# Fitting a minibinder to an IS982 family transposase

The target is an IS982 family transposase from Bacilli, possibly a single domain of it: MRSSKYTEHYTDTFITFKKIMRTVSNIYHNCVPDKIKNRRNTDQLKQRDTVIIACVIWGIINGYTIQRATYRAVCSILFPNGDFPSRSRFTRLSSNLAYTIKIIRYFFIKKLTKGELVGIIDSFPSPL

The starting binder has 63 residues: MKYSEFSKKLKKEVKGKDEDDIQQILMLAELQILENGKLPSEAEFSEEEAERYIKILKKIKKQ

Folding the sequences together gives this model.
């Protein structure tokens, strides 16, 4: 029936990644301005912005404390066929997405509270 | 408090919410960690920040 505790953990983790991707993609496509989405050199990227963001979030949820551990897990569990950037490129892409992540968090809060942001997460104006 | 402590606090203090709602709040906290350029082991949340996330969890309508 069950193969092992670790096998079930990885299966549940993959399902969690798909849920993260759905949320990130929805907010990214609906709320992030095209100017930010349409960065130069995007045609050379192996993975979209939403995938990179979801991988980093997924790593935190799974308790990986350093980015190298996240990268190894992503490559072995989520993208075993090697269709993923190098570790140095992954790190650079993650860093370059800080502003996009700020926008996603703002609109995620707005979505969850149905636009009632007063007094919940203070003082951060719209990044737009 | 640390992210792991916040996760435990969230599940303990707001019983009756399903796991998906809790995971959405944890995702907000993770986005904050990433926005600040921190590693999860470096991240600390003030009591005020934790209470704000708990307020958001309470505002999520029951499914």
């Amino acid at each position: 029936m069950r193969s092992s505790k670790y096998t079930e953990h990885y299966t549940d983790t993959f399902i969690t990644f798909k849920k993260i991707m759905r949320t990130v993609s929805n907010i990214y496509h609906n709320c992030v301005p095209d100017k930010i989405k349409n960065r130069r050199n995007t045609d050379q990227l192996k993975q979209r912005d939403t995938v990179i963001i979801a991988c980093v979030i997924w790593g935190i949820i799974n308790g990986y404390t350093i980015q190298r551990a996240t990268y190894r897990a992503v490559c072995s569990i989520l993208f075993p066929n090697g269709d993923f950037p190098s570790r140095s490129r992954f790190t650079r892409l993650s860093s370059n997405l800080a502003y996009t992540i700020k926008i996603i968090r703002y609109f995620f809060i707005k979505k969850l509270t149905k636009g009632e942001l007063v007094g919940i997460i203070d003082s951060f104006p719209s990044p737009l | 408090m640390k992210y792991s402590e916040f996760s435990k606090k969230l599940k303990k203090e707001v019983k009756g919410k399903d796991e998906d709602d809790i995971q959405q709040i944890l995702m907000l906290a993770e986005l904050q960690i990433l926005e600040n350029g921190k590693l999860p082991s470096e991240a600390e949340f003030s009591e005020e920040e934790a209470e704000r996330y708990i307020k958001i969890l309470k505002k999520i309508k029951k499914q």

The site is largely helical and hydrophobic. Target Ile57, Ile60, Ile101, Phe108 and Leu112 meet the binder's second helix, whose Asp20 and Glu35 form salt bridges with target Lys19 and Arg105, respectively. The binder's third helix reaches target Leu112 and Ile120.

Every structure and outcome here is a model's prediction, not an experimental result. Each variant is made from the best design so far, called the reference.

## Gln23Leu + Leu31Met + Lys55Glu

Do these substitutions reduce the binder's predicted affinity?

Result: No, predicted affinity increases greatly, and this variant becomes the reference.

Binder Gln23 has no steady partner, whereas leucine nestles against target Thr16, Lys19, Ile20 and Ile61. Binder Met31 keeps its predecessor's contacts with target Ile57, Ile101 and Arg105 and adds Ile104 and Phe108. On the third helix, Glu55 only grazes target Ile120. Extra nonpolar burial probably helps, though no substitution is tested alone.

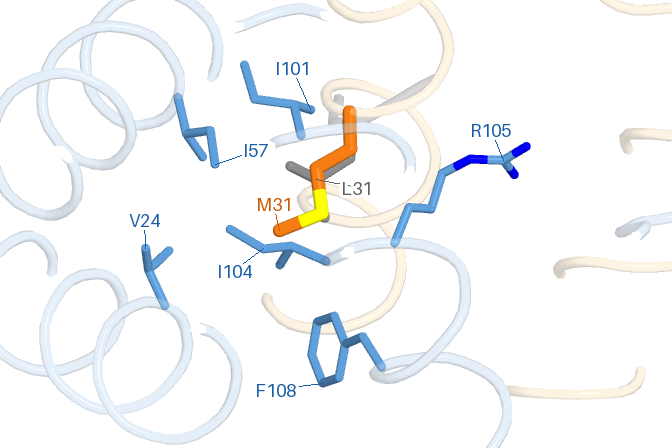
Leu31Met, with the old side chain gray, the new one orange, and target residues including Ile57, Ile104 and Phe108 blue. The close-ups each come from a single predicted structure, whose polar contacts are dashed; a bond that most other predictions lack is treated as absent in the text.

## Leu28Phe + Arg52Val

Does modelled binding rise after this pair?

Result: No, it falls sharply in the model.

Binder Leu28 lies against target Phe108, Ile109 and Leu112, while binder Arg52 hydrogen-bonds to target Ser123. Phenylalanine may crowd that patch, and valine cannot make the bond, but the variant has no reliable docking to confirm either idea.

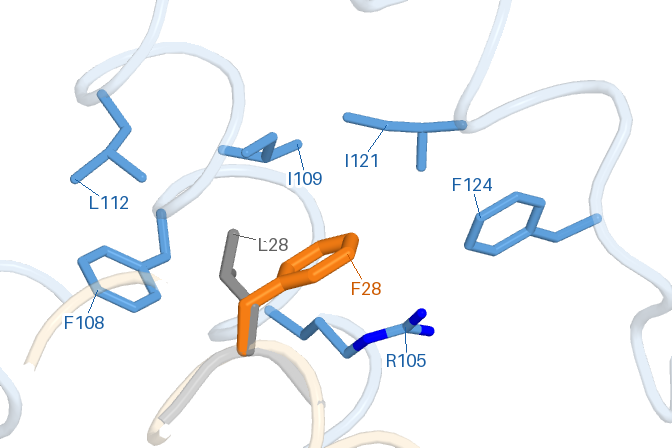
Leu28Phe with target Phe108, Ile109 and Leu112.

## Gln24Leu + Met31Tyr + Glu35Met

If built, would this variant beat the reference?

Result: Probably not; it is predicted to fall far short.

In the reference, binder Gln24 touches target Phe108 and Leu112, and binder Glu35 pairs with target Arg105. The new contacts are uncertain. A rigid tyrosine may fit poorly where flexible Met31 threads among the target's isoleucines.

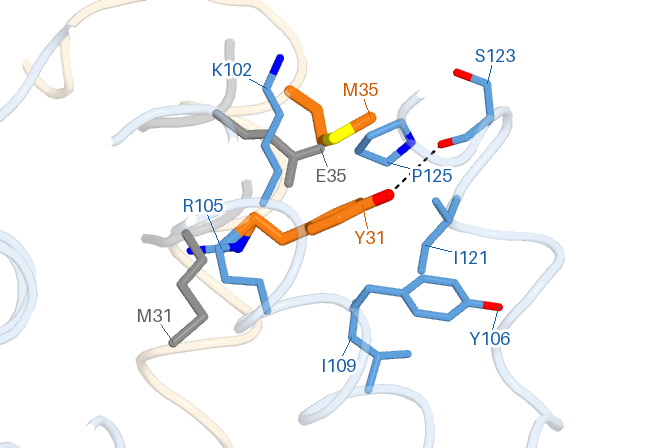
Met31Tyr + Glu35Met with target Lys102, Arg105 and Ile109.

## Leu28Phe + Met31Gln + Glu35Lys + Gln63Arg

Is it correct that this variant outperforms the reference?

Result: No; its computed binding is far weaker.

The model cannot place it confidently. Glutamine brings polarity to the binder's hydrophobic face, and lysine could repel target Arg105. The substitutions also enlarge binder Leu28 and put a positive charge on the binder's last residue, previously against target Lys114.

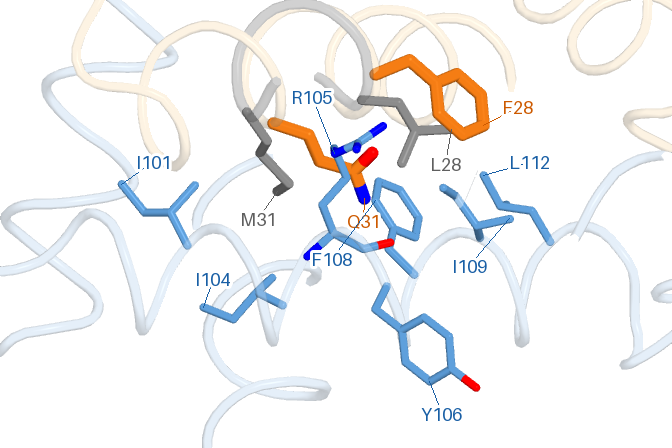
Met31Gln + Leu28Phe laid onto the reference pose, with target Ile101, Arg105 and Phe108.

## Asp20Phe + Leu28Asn + Glu30Thr + Leu34Phe

Does this combination reduce predicted affinity?

Result: Yes, predicted affinity drops steeply.

Binder Phe20 touches target Lys19 but forfeits the salt bridge. Binder Asn28 hydrogen-bonds to target Arg105 while losing Phe108 and Leu112, plausibly a poor trade. Binder Thr30 lets go of target Ile61, and binder Phe34 shifts from target Ile60 toward Ser94 and Ala98.

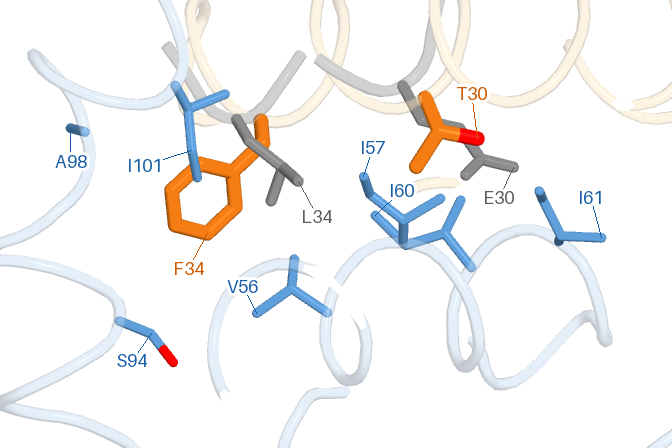
Leu34Phe + Glu30Thr with target Ile60, Ile61, Ser94 and Ala98.

## Glu35Asp + Tyr53Arg

Is binding expected to rise after these substitutions?

Result: No, it is expected to fall a long way.

Both original binder residues engage target Arg105, through a salt bridge and a hydrogen bond. Aspartate shortens the acid's reach, and arginine introduces a like charge. Repulsion is plausible, although the new arrangement is unresolved.

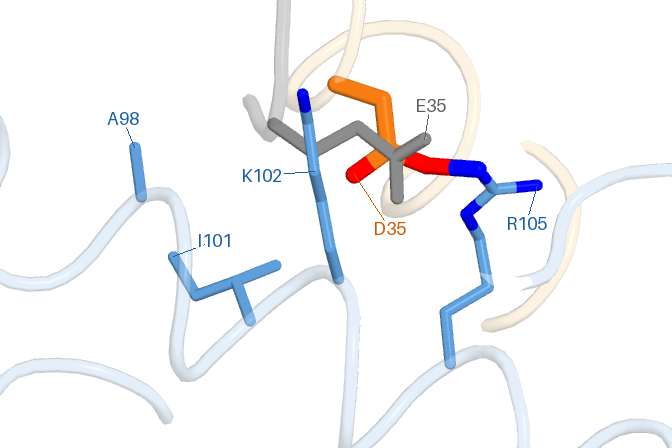
Glu35Asp with target Lys102 and Arg105.

## Gln32Glu + Tyr53Lys

Would this variant, once built, bind better than the reference?

Result: Probably not; the model puts it far behind.

Binder Gln32 rests against target Arg105, so an acid there looks attractive. However, lysine replaces the binder tyrosine that hydrogen-bonds to the same arginine. No dependable structure emerges, and the two effects cannot be separated.

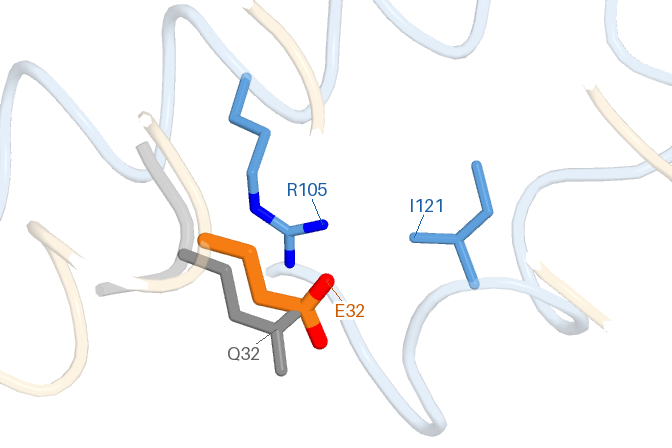
Gln32Glu with target Arg105 and Ile121.

## Asp20Tyr + Leu23Thr

Is it fair to say this pair improves on the reference?

Result: No; predicted binding is much poorer.

Binder Tyr20 exchanges the salt bridge to target Lys19 for a hydrogen bond to target Thr23. At binder position 23, the smaller, more polar threonine loses target Thr16, Lys19 and Ile20 and merely brushes Ile61. Either loss could loosen this end of the helix.

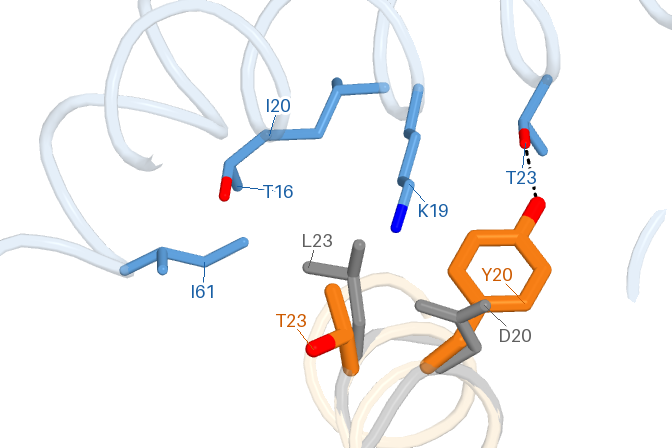
Leu23Thr + Asp20Tyr with target Thr16, Lys19, Ile20 and Thr23.

## Met27Phe + Leu28Trp + Glu30Ser

Do these substitutions lower modelled affinity?

Result: Yes, modelled affinity decreases greatly.

Binder Met27 sits among target Ile20, Thr23, Ile57 and Phe108. Aromatic rings here and at neighboring Leu28 may overfill the interface, while serine shortens a side chain that reaches target Ile61. Without a trustworthy pose, this remains inference.

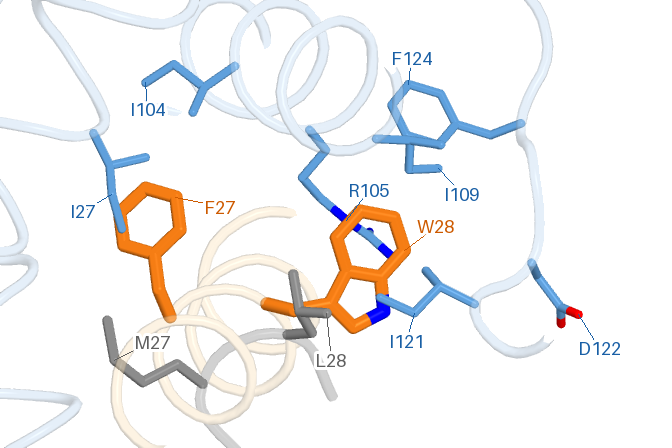
Met27Phe + Leu28Trp with target Ile104, Arg105 and Ile109.

## Glu30Asp + Glu35Asp + Tyr53Thr

Does computed binding rise with this trio?

Result: No, computed binding falls heavily.

Both shortened acids keep their partners, including target Ile61 and Arg105. Binder Thr53, however, loses tyrosine's hydrogen bond to target Arg105, and packing thins elsewhere, as between binder Met31 and target Ile101. Every variant replacing Tyr53 fares badly, suggesting that it matters, though it never changes alone.

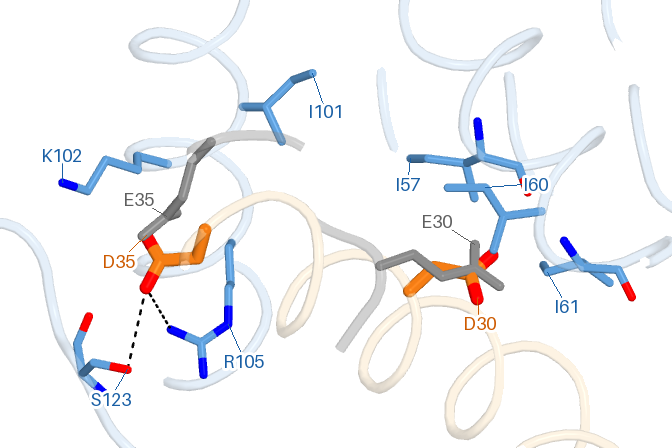
Glu30Asp + Glu35Asp with target Ile60, Ile61, Lys102 and Arg105.

## Met31Ile + Arg52Gln + Glu55Phe

Assuming it were made, would this variant beat the reference?

Result: Probably not; it is predicted to trail badly.

Its placement is uncertain. Branched isoleucine may lack methionine's reach toward target Ile104 and Phe108, and glutamine may not preserve binder Arg52's bond to target Ser123. Phenylalanine replaces a glutamate that scarcely meets the target.

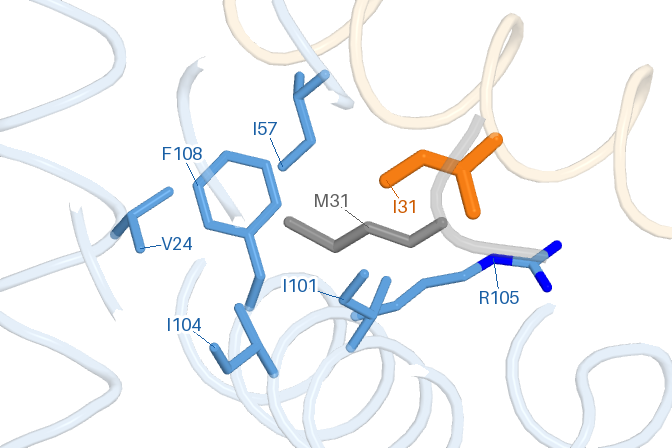
Met31Ile with target Ile57, Ile104 and Phe108.

## Lys11Glu + Asp20Thr + Glu35Asp + Gln63Glu

Is it correct that this combination outperforms the reference?

Result: No; it greatly underperforms in the model.

Threonine cannot keep the salt bridge to target Lys19, a possible cause. Binder Lys11 has no stable contact to lose, while binder Glu35 and Gln63 meet target Arg105 and Lys114, respectively. The variant's own contacts are too uncertain to interpret.

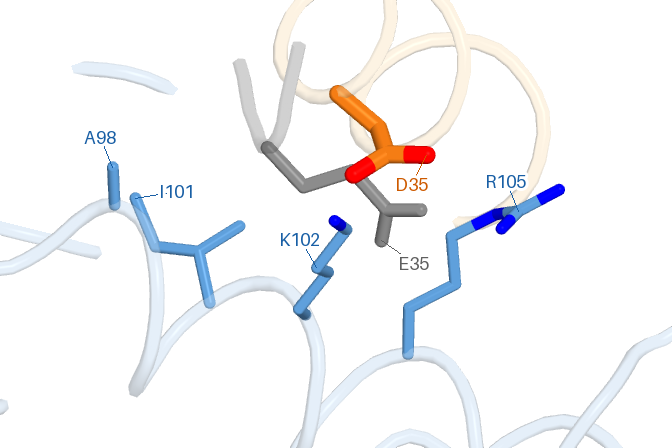
Glu35Asp with target Ile101, Lys102 and Arg105.

## Tyr3Pro + Leu28Asn + Ile60Phe

Does this set reduce expected affinity?

Result: Yes, a large decrease is expected.

Binder Tyr3 covers target Ile60, and binder Leu28 and Ile60 both touch target Leu112. Proline may disturb the first helix, asparagine removes nonpolar surface, and phenylalanine adds bulk. No convincing complex is found to distinguish these explanations.

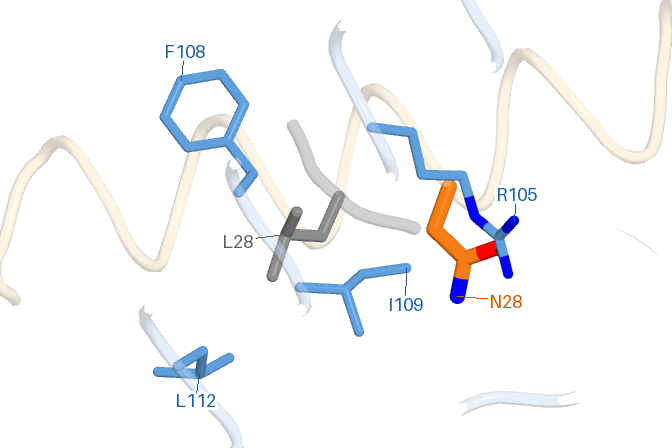
Leu28Asn with target Phe108, Ile109 and Leu112.

## Val14Ser + Asp21Asn + Gln24His + Glu35Met

Does predicted binding rise after these substitutions?

Result: Yes, predicted binding rises, and this variant becomes the reference.

Binder Ser14 and Asn21, like their predecessors, make no steady target contact. Binder His24 retains target Phe108 and Leu112. Binder Met35 gives up the salt bridge and lies against target Lys102 and Arg105, whose long hydrocarbon stems can suit a nonpolar partner. That bridge thus appears dispensable, though the contacts do not clearly explain the gain. The earlier setback involving Glu35Met may reflect its companions.

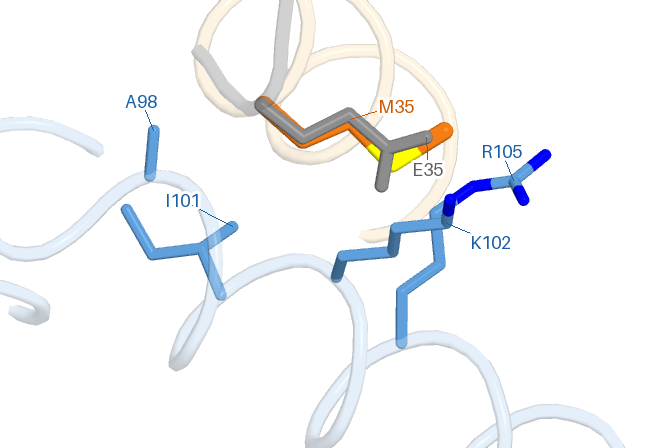
Glu35Met with target Lys102 and Arg105.

## Lys17Ala + Glu30Ala

If built, would this variant bind better than the reference?

Result: Most likely, yes, according to the model; it becomes the reference.

Binder position 17, in a loop, has no steady partner before or after. Binder Ala30 keeps target Ile60 but loses Ile61, including a hydrogen bond to its backbone. Binder Leu26 now touches that isoleucine, although binder Met31 loses target Ile104. Removing a charge from this greasy patch may outweigh the losses, but neither alanine is tested separately.

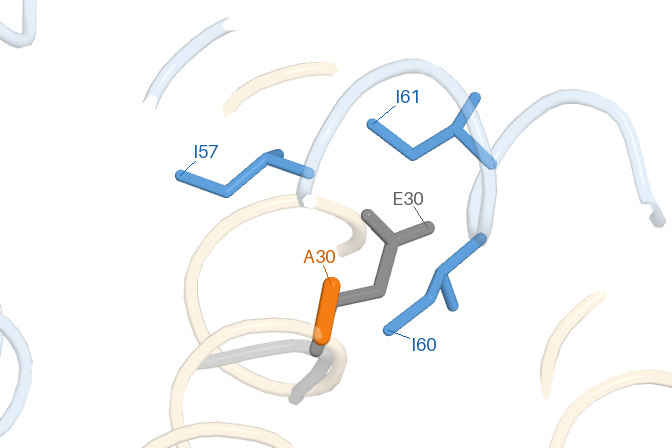
Glu30Ala with target Ile57, Ile60 and Ile61.

## Leu26Arg + Leu34Phe + Glu55Asp

Is it accurate to say this variant outperforms the reference?

Result: No; its predicted binding is weaker.

Binder Arg26 still meets target Ile61, but brings a charge beside it. Binder Phe34 again moves toward target Ser94 and Ala98, leaving Ile57 and Ile60, and binder Tyr3 also loses target Ile60. Binder Asp55 no longer reaches target Ile120. Poorer hydrophobic coverage is a likely cause.

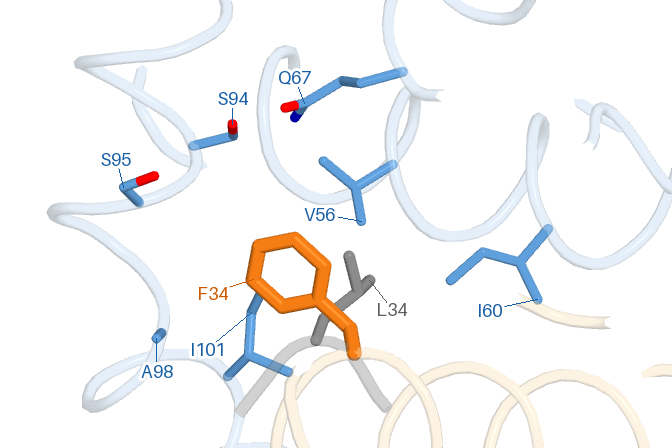
Leu34Phe with target Val56, Ile60, Ser94 and Ala98.

## The final design and what the target wants

The best design carries Val14Ser + Lys17Ala + Asp21Asn + Gln23Leu + Gln24His + Glu30Ala + Leu31Met + Glu35Met + Lys55Glu and is predicted to bind far better than the start.

Its sequence is: MKYSEFSKKLKKESKGADEDNILHILMLAAMQILMNGKLPSEAEFSEEEAERYIEILKKIKKQ

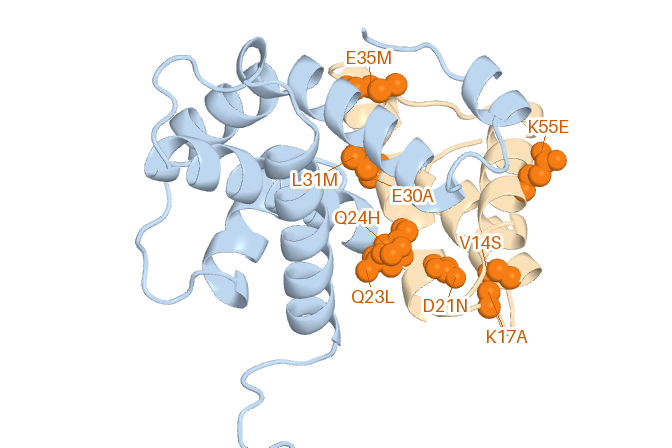
The final complex, with the target pale blue, the binder pale orange, and side chains that differ from the start as orange spheres.

The predictions favor a second helix with nonpolar, nonaromatic side chains at its core: binder Leu23 against target Ile20, binder Met27 and Met31 between target Ile57 and Phe108, binder Leu28 against target Leu112, and binder Leu26 and Leu34 over target Ile61 and Ile60. They also favor designs with small Ala30 and flexible Met35 that keep two polar links, binder Asp20 to target Lys19 and binder Tyr53 to target Arg105.

They disfavor designs with aromatic rings at binder positions 27, 28, 31 or 34, polar residues at 23, 28 or 31, or added positive charge near target Arg105. Because the substitutions always come in groups, each positional preference remains an inference.